# Side-chain changes in a minibinder against a bacterial phage-related protein

The target is a phage-related protein from bacteria.

Target sequence: MPRARRPLVWISRSKKVFDRFPDEVQVAMGRALVLVQEGAREIPSAKPLAQGILKGLGVVELIEDFDGDTYRTVYTAKIGSVVAILHAFKKKSTSGIATPQHEIRLIRDRYRAAVRLYSDKANRHRR

Starting binder sequence: NSKNLTPEERKDAIKQLEERIAEVIKDLKEPASGNASPEELEESAREAAAEIIHLKKGIEELKQ

Backbone model:
Amino acid sequence: MPRARRPLVWISRSKKVFDRFPDEVQVAMGRALVLVQEGAREIPSAKPLAQGILKGLGVVELIEDFDGDTYRTVYTAKIGSVVAILHAFKKKSTSGIATPQHEIRLIRDRYRAAVRLYSDKANRHRR
Amino acid sequence: NSKNLTPEERKDAIKQLEERIAEVIKDLKEPASGNASPEELEESAREAAAEIIHLKKGIEELKQ
């Protein structure tokens, strides 16, 4: 039987930035994203991102270290029937510093955009 | 977290945000294929502006 797989949707510039990650990072994160699309309970390199205004939104950060840099891809699977990729960025520091507030605010705004685009279809029919 | 940055870390953080703004602007000026429709160009401009607004706010907060 074919497995159900939620569509992967890229919000704003997230795909453009992700496509610039090293190929090895793209492969590792892509494998994790396929597991998310299939509803897997355990996702490699994933950590909840529940700082402040993101609390309770089901936002998750994939983290991949490669060649001295840290790459991050931020998604949520809690909007409608999609996996929404909200943000992608490279962090030049290896210190493990928390996600900066300007990133958190950008992610929140893109979360809201994803809700407008991909939430319950019944709501889109009621204008 | 910006409150815990050393002066050197703060300066580097500002530089990284300035570089990212420049990258966003470069992407807006040089579309990938040059075949983008007017609607795609307008959407790209809105996306770039929204990202730049947040980056500039981040820079302002780091300078306080």

All structures and binding outcomes come from computed models of the complex, not from measurement.

## His54 to Tyr and Glu61 to Lys

Computationally, this mutant binds far less favorably than the parent sequence, here the starting binder, and has no reliable pose. In the binder's second helix, His54 packs against target Arg105 and Leu106 and hydrogen-bonds to Asp109, while Glu61 pairs with Arg105. Tyrosine may fit poorly, and lysine probably repels the arginine.

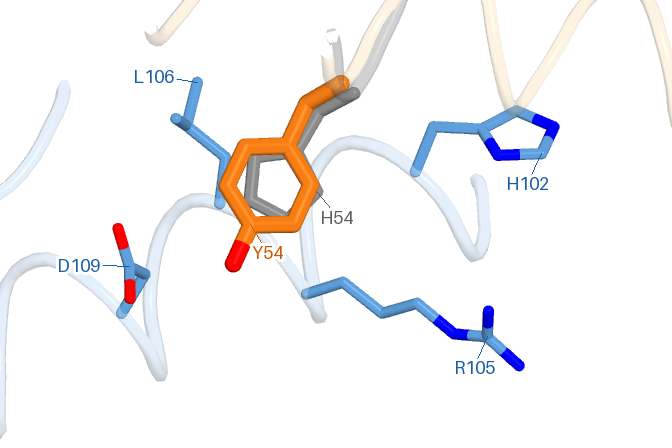
His54 to Tyr beside target His102, Arg105, Leu106 and Asp109, with the old side chain gray, the new orange and the target blue. Throughout, dashed lines are the polar contacts of just the one model drawn; the text counts only contacts that most of the models share.

## Ile14 to Arg, Asp27 to Val, Glu51 to Tyr and His54 to Met

This mutant is predicted to perform far worse, with no dependable placement. Binder Asp27, in the first helix, forms salt bridges with target Arg13 and Arg20, as Glu51 does with target Arg13 and Arg110. Neutral replacements cannot supply these.

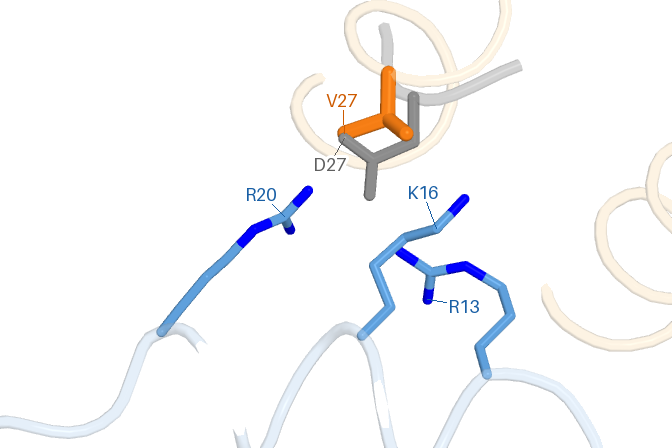
Asp27 to Val, overlaid on the earlier pose, with target Arg13, Lys16 and Arg20.

## Asn1 to Tyr, Gln16 to Tyr, Glu19 to Tyr and Asp27 to Glu

Predicted affinity is much lower, and the pose is uncertain. Tyrosine removes the acid that pairs binder position 19 with target Lys92, while Glu27 keeps its charge but lengthens the side chain. No single change can be blamed.

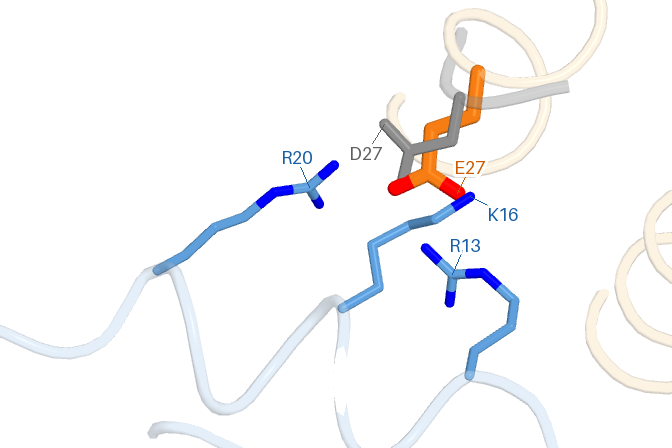
Asp27 to Glu, overlaid on the earlier pose, with target Arg13, Lys16 and Arg20.

## Glu19 to Tyr, Arg20 to Trp, Glu23 to Asp and Glu51 to Tyr

The modelled complex is far less stable and cannot be placed with confidence. Binder Arg20 pairs with target Glu103 and hydrogen-bonds to His87. Aromatics here and at binder positions 19 and 51 probably sacrifice too much charge pairing.

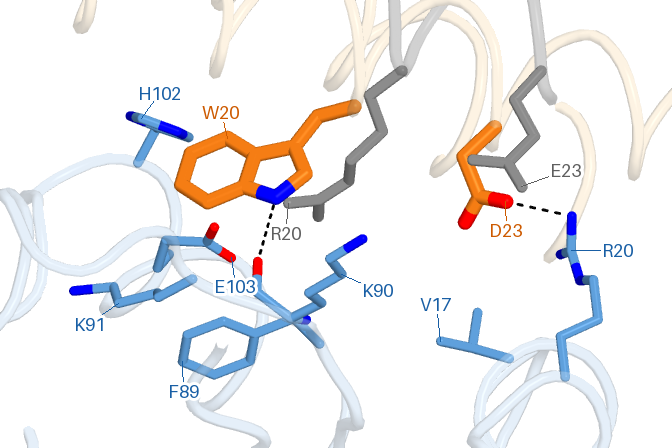
Arg20 to Trp and Glu23 to Asp near target Arg20, Phe89, His102 and Glu103.

## Gln16 to Asp and Glu43 to Gln

By the model's reckoning, this mutant is a stronger binder, and it becomes the parent sequence. Binder Gln16 only grazes target Lys92, whereas Asp16 packs against it and forms a salt bridge. Position 43 makes no steady contact either way, so Asp16 is the likelier contributor.

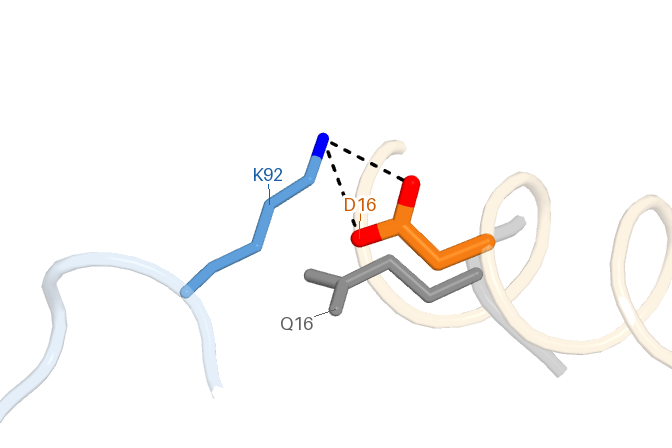
Gln16 to Asp beside target Lys92.

## Asp27 to Thr and Leu55 to Asn

The model says these changes greatly weaken the interface. The binder adopts another pose, with Thr27 against target His102 and Arg105, and position 55 loses its faint contact with His102. This suggests that Asp27's salt bridges help set the orientation.

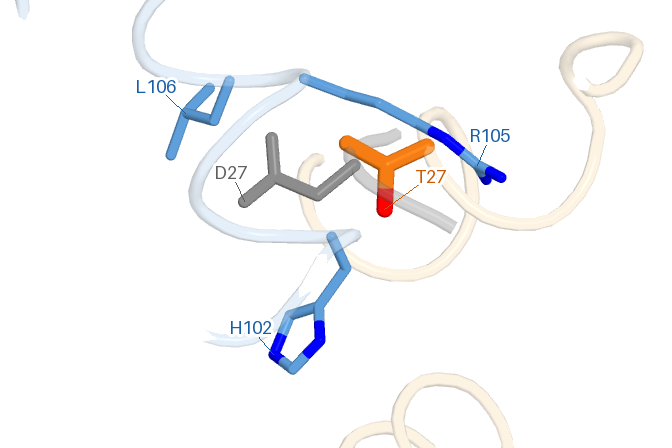
Asp27 to Thr, with the old binder overlaid on the new pose, near target His102, Arg105 and Leu106.

## Leu17 to Ala, Val24 to Ile, Glu51 to Trp and Glu61 to Met

Computed binding compares very unfavorably with the parent sequence, and no trustworthy pose emerges. Alanine trims the side chain resting on target His102, isoleucine enlarges the one against target Arg13, and two arginine-facing acids disappear.

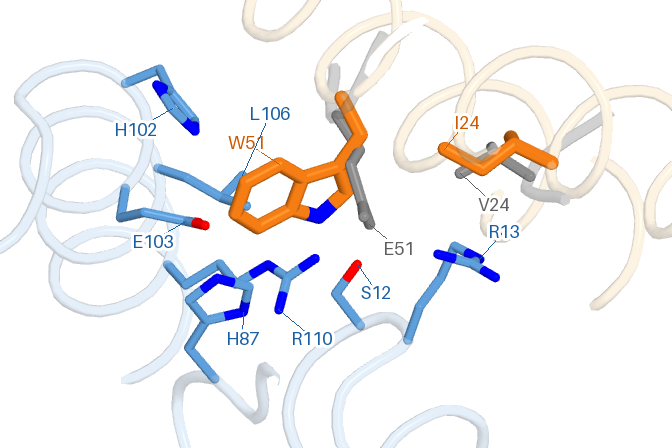
Glu51 to Trp and Val24 to Ile, overlaid on the earlier pose, near target Arg13, Leu106 and Arg110.

## Arg20 to Tyr and Glu47 to Asp

This mutant performs far worse in prediction, with its placement unresolved. Tyrosine cannot replace binder Arg20's salt bridge to target Glu103, plausibly a greater loss than shortening the acid beside target Ser12.

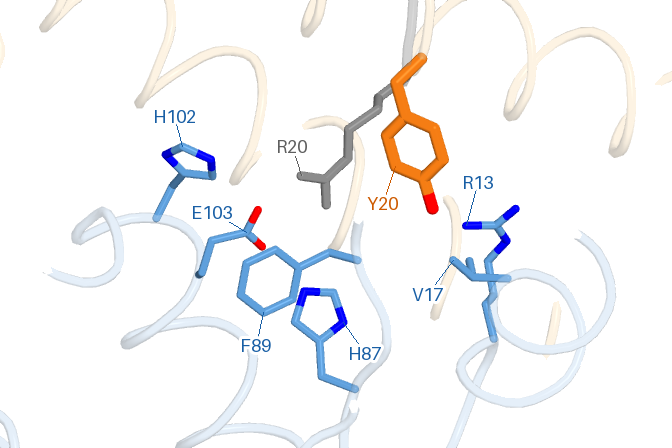
Arg20 to Tyr, overlaid on the earlier pose, near target His87, Phe89 and Glu103.

## Ser44 to Glu and Lys57 to Glu

Predicted affinity is similar, and the parent sequence stays. Binder Glu57 turns a like-charge encounter with target Arg105 into a salt bridge, while Glu44 finds no steady partner. The contacts do not explain why this brings no gain.

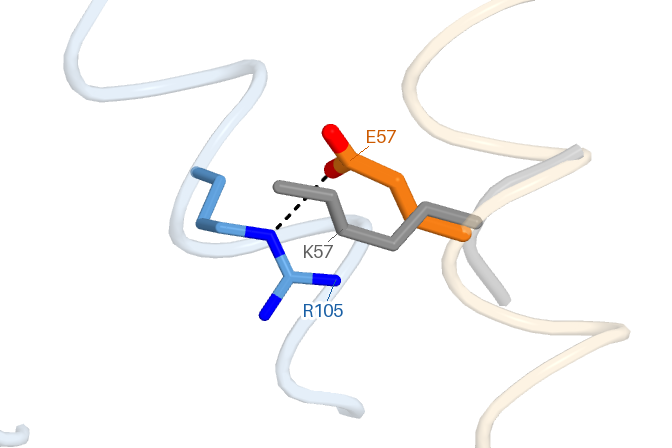
Lys57 to Glu beside target Arg105.

## Val24 to Ala, Glu47 to Lys, Glu51 to Met and Glu61 to Arg

The predicted complex is much less stable and lacks a credible pose. Three binder acids become basic or neutral opposite an arginine-rich surface, and alanine offers less packing against target Arg13.

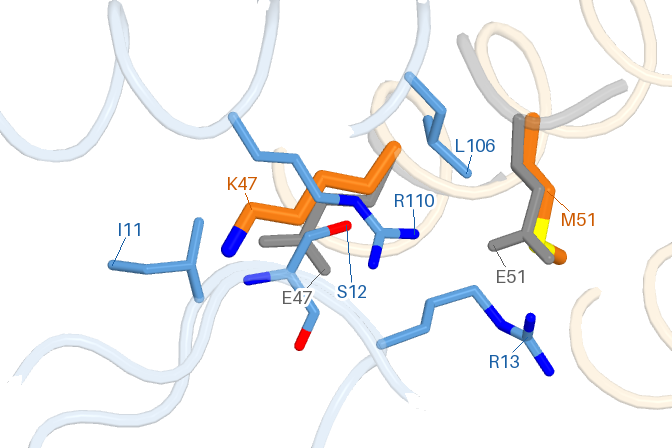
Glu51 to Met and Glu47 to Lys, overlaid on the earlier pose, near target Ser12, Arg13 and Arg110.

## Glu23 to Gln, Glu47 to Asp, Ala50 to Glu and Lys57 to Glu

The model rates this mutant a stronger binder, and all four changes are carried forward. Binder Glu57 pairs with target Arg105, and Glu51 gains packing on target Arg13. Yet Gln23 trades a salt bridge with target Arg20 for packing, and Glu50 approaches the like-charged target Asp109, so the gain belongs to the combination.

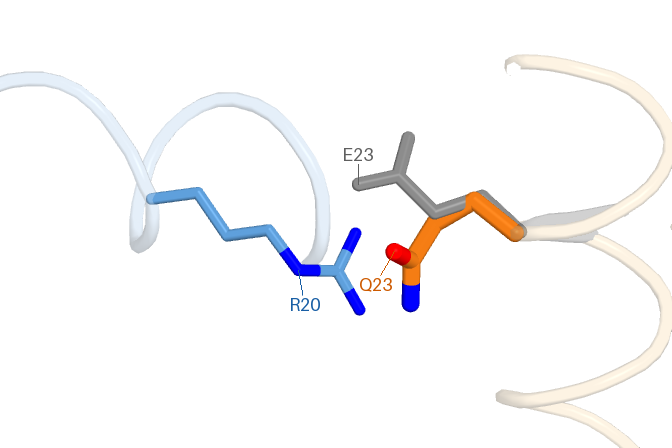
Glu23 to Gln beside target Arg20.

## Ser44 to Glu and Ile53 to Lys

The model says these changes leave the interface about as strong, and they are not retained. Binder Glu44 merely brushes target Lys16, and position 53 has no steady target contact before or after.

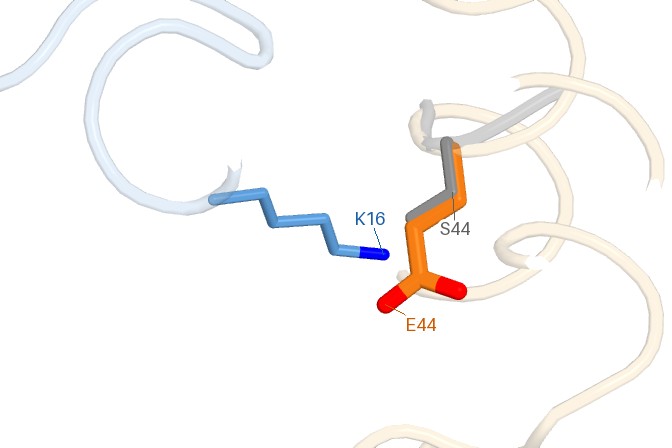
Ser44 to Glu beside target Lys16.

## Asp47 to Glu, Glu50 to Ile, Glu57 to Gln and Glu61 to Leu

Computationally, this mutant binds less favorably. Binder Gln57 only hydrogen-bonds to target Arg105, and Leu61 scarcely reaches it. Losing these salt bridges apparently outweighs any relief from removing the acid near target Asp109.

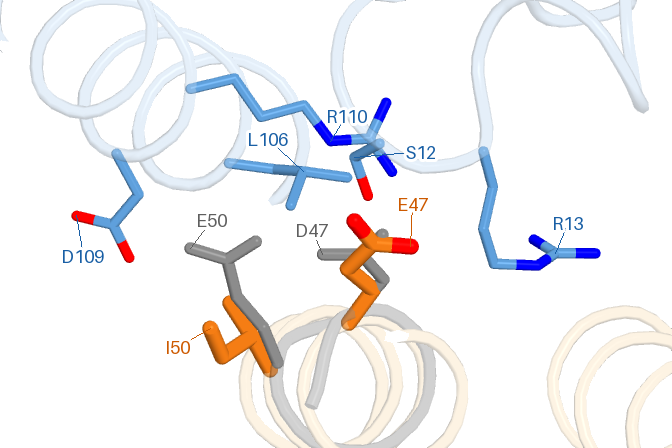
Asp47 to Glu and Glu50 to Ile near target Ser12, Arg13, Leu106 and Asp109.

## Asp16 to Thr, Asp27 to Glu, Ala48 to Gly and Glu50 to Leu

This mutant is expected to perform far worse. Binder Glu27 preserves the salt bridges to target Arg13 and Arg20, but Thr16 loses the one to target Lys92, and binder Gln23 and Glu51 lose packing. Glycine may also loosen the second helix.

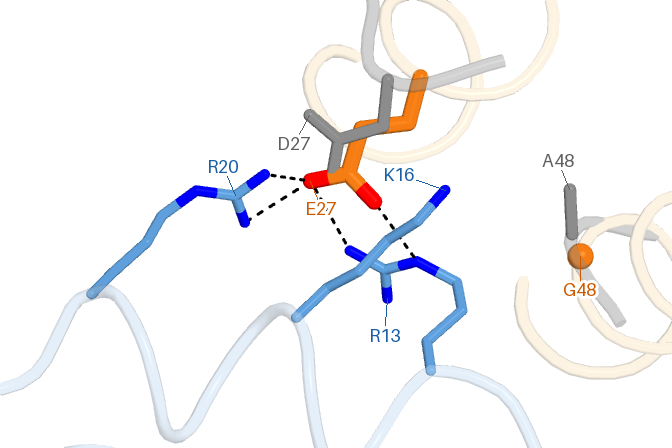
Asp27 to Glu and Ala48 to Gly near target Arg13, Lys16 and Arg20.

## Glu50 to Thr and Glu57 to Lys

Predicted affinity is lower. Binder Thr50 packs on target Asp109, but Lys57 gives up the salt bridge to target Arg105. The pose shifts, bringing binder Arg20 near target Arg13, a probable repulsion.

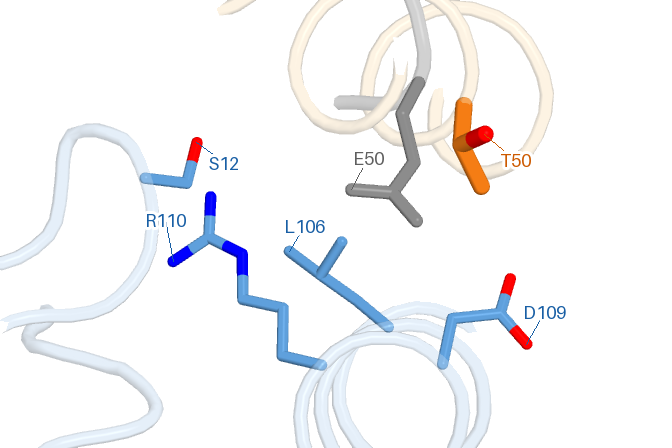
Glu50 to Thr near target Ser12, Leu106, Asp109 and Arg110.

## Asp16 to Thr and Glu61 to Pro

The computed complex is far less stable. Salt bridges to target Lys92 and Arg105 are lost together, and proline may distort the end of the binder's second helix. New hydrogen bonds to target His87 and Lys16 evidently do not compensate.

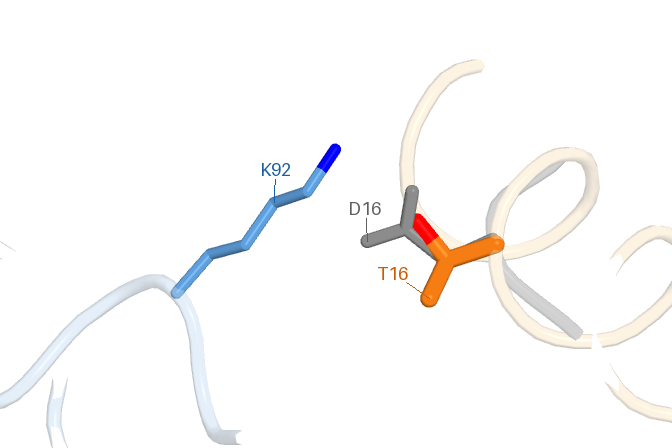
Asp16 to Thr beside target Lys92.

## Pro31 to Ala, Ser44 to Glu, Asp47 to Glu and Ile53 to Lys

By the model's reckoning, this mutant binds more strongly and replaces the parent sequence. Binder Glu44 now forms a salt bridge with target Lys16, and Glu47 reaches target Arg13 as well as Ser12, although Glu51 loses packing on target Leu106. Ala31 and Lys53 make no steady contact. The changes at 44 and 53 were neutral as a pair, so the gain seems to need Ala31, Glu47 or both.

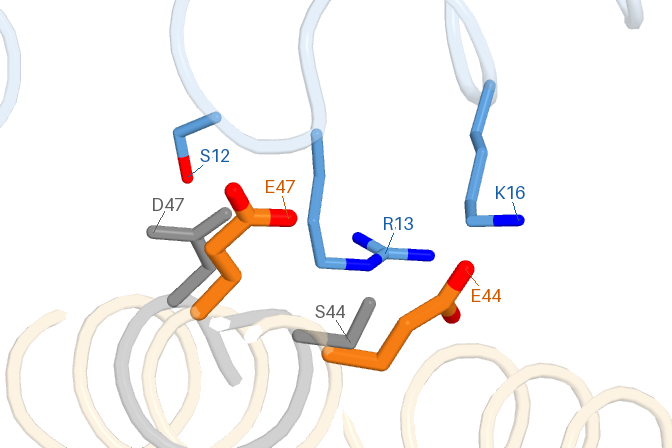
Asp47 to Glu and Ser44 to Glu near target Ser12, Arg13 and Lys16.

## What the target asks of a binder

The last mutant is the best overall, with a confidently modelled interface and far better predicted binding than the start.

Final binder sequence: NSKNLTPEERKDAIKDLEERIAQVIKDLKEAASGNASPEELEQEAREAAEEIKHLKEGIEELKQ

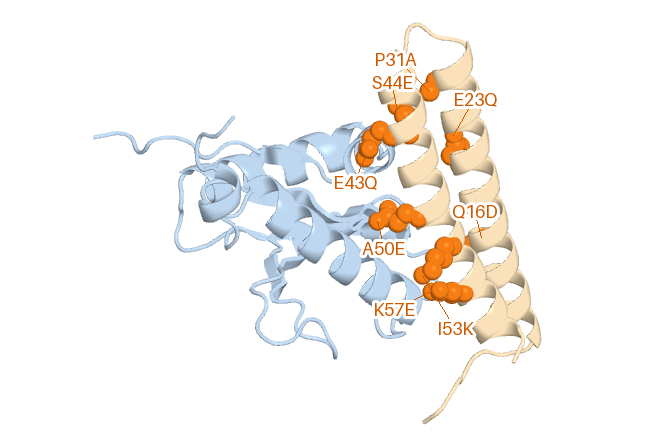
The final complex, with the target pale blue, the binder pale orange and side chains that differ from the start as orange spheres.

The predictions favor two helices presenting acids to a largely basic surface. On the binder's first helix, Asp16 pairs with target Lys92, and Asp27 with target Arg13 and Arg20. On the second, Glu44 meets target Lys16, Glu51 meets Arg13 and Arg110, and Glu57 and Glu61 share Arg105. Binder Glu50 now also pairs with target Arg110 and hydrogen-bonds to Ser12.

The target's acids call for different partners: binder Arg20 for Glu103, and the hydrogen-bonding His54 for Asp109. Modest packing completes the interface, with binder Leu5 on target Ile97, Leu17 on target His102, Gln23 on target Arg20, and Val24 and Glu47 on target Arg13.

The predictions disfavor aromatic or hydrophobic replacements for the paired charges, and basic residues facing target Arg105. Not every salt bridge is essential, as binder Gln23 shows, and because every mutant combines changes, these preferences are firmer as a pattern than at any one position.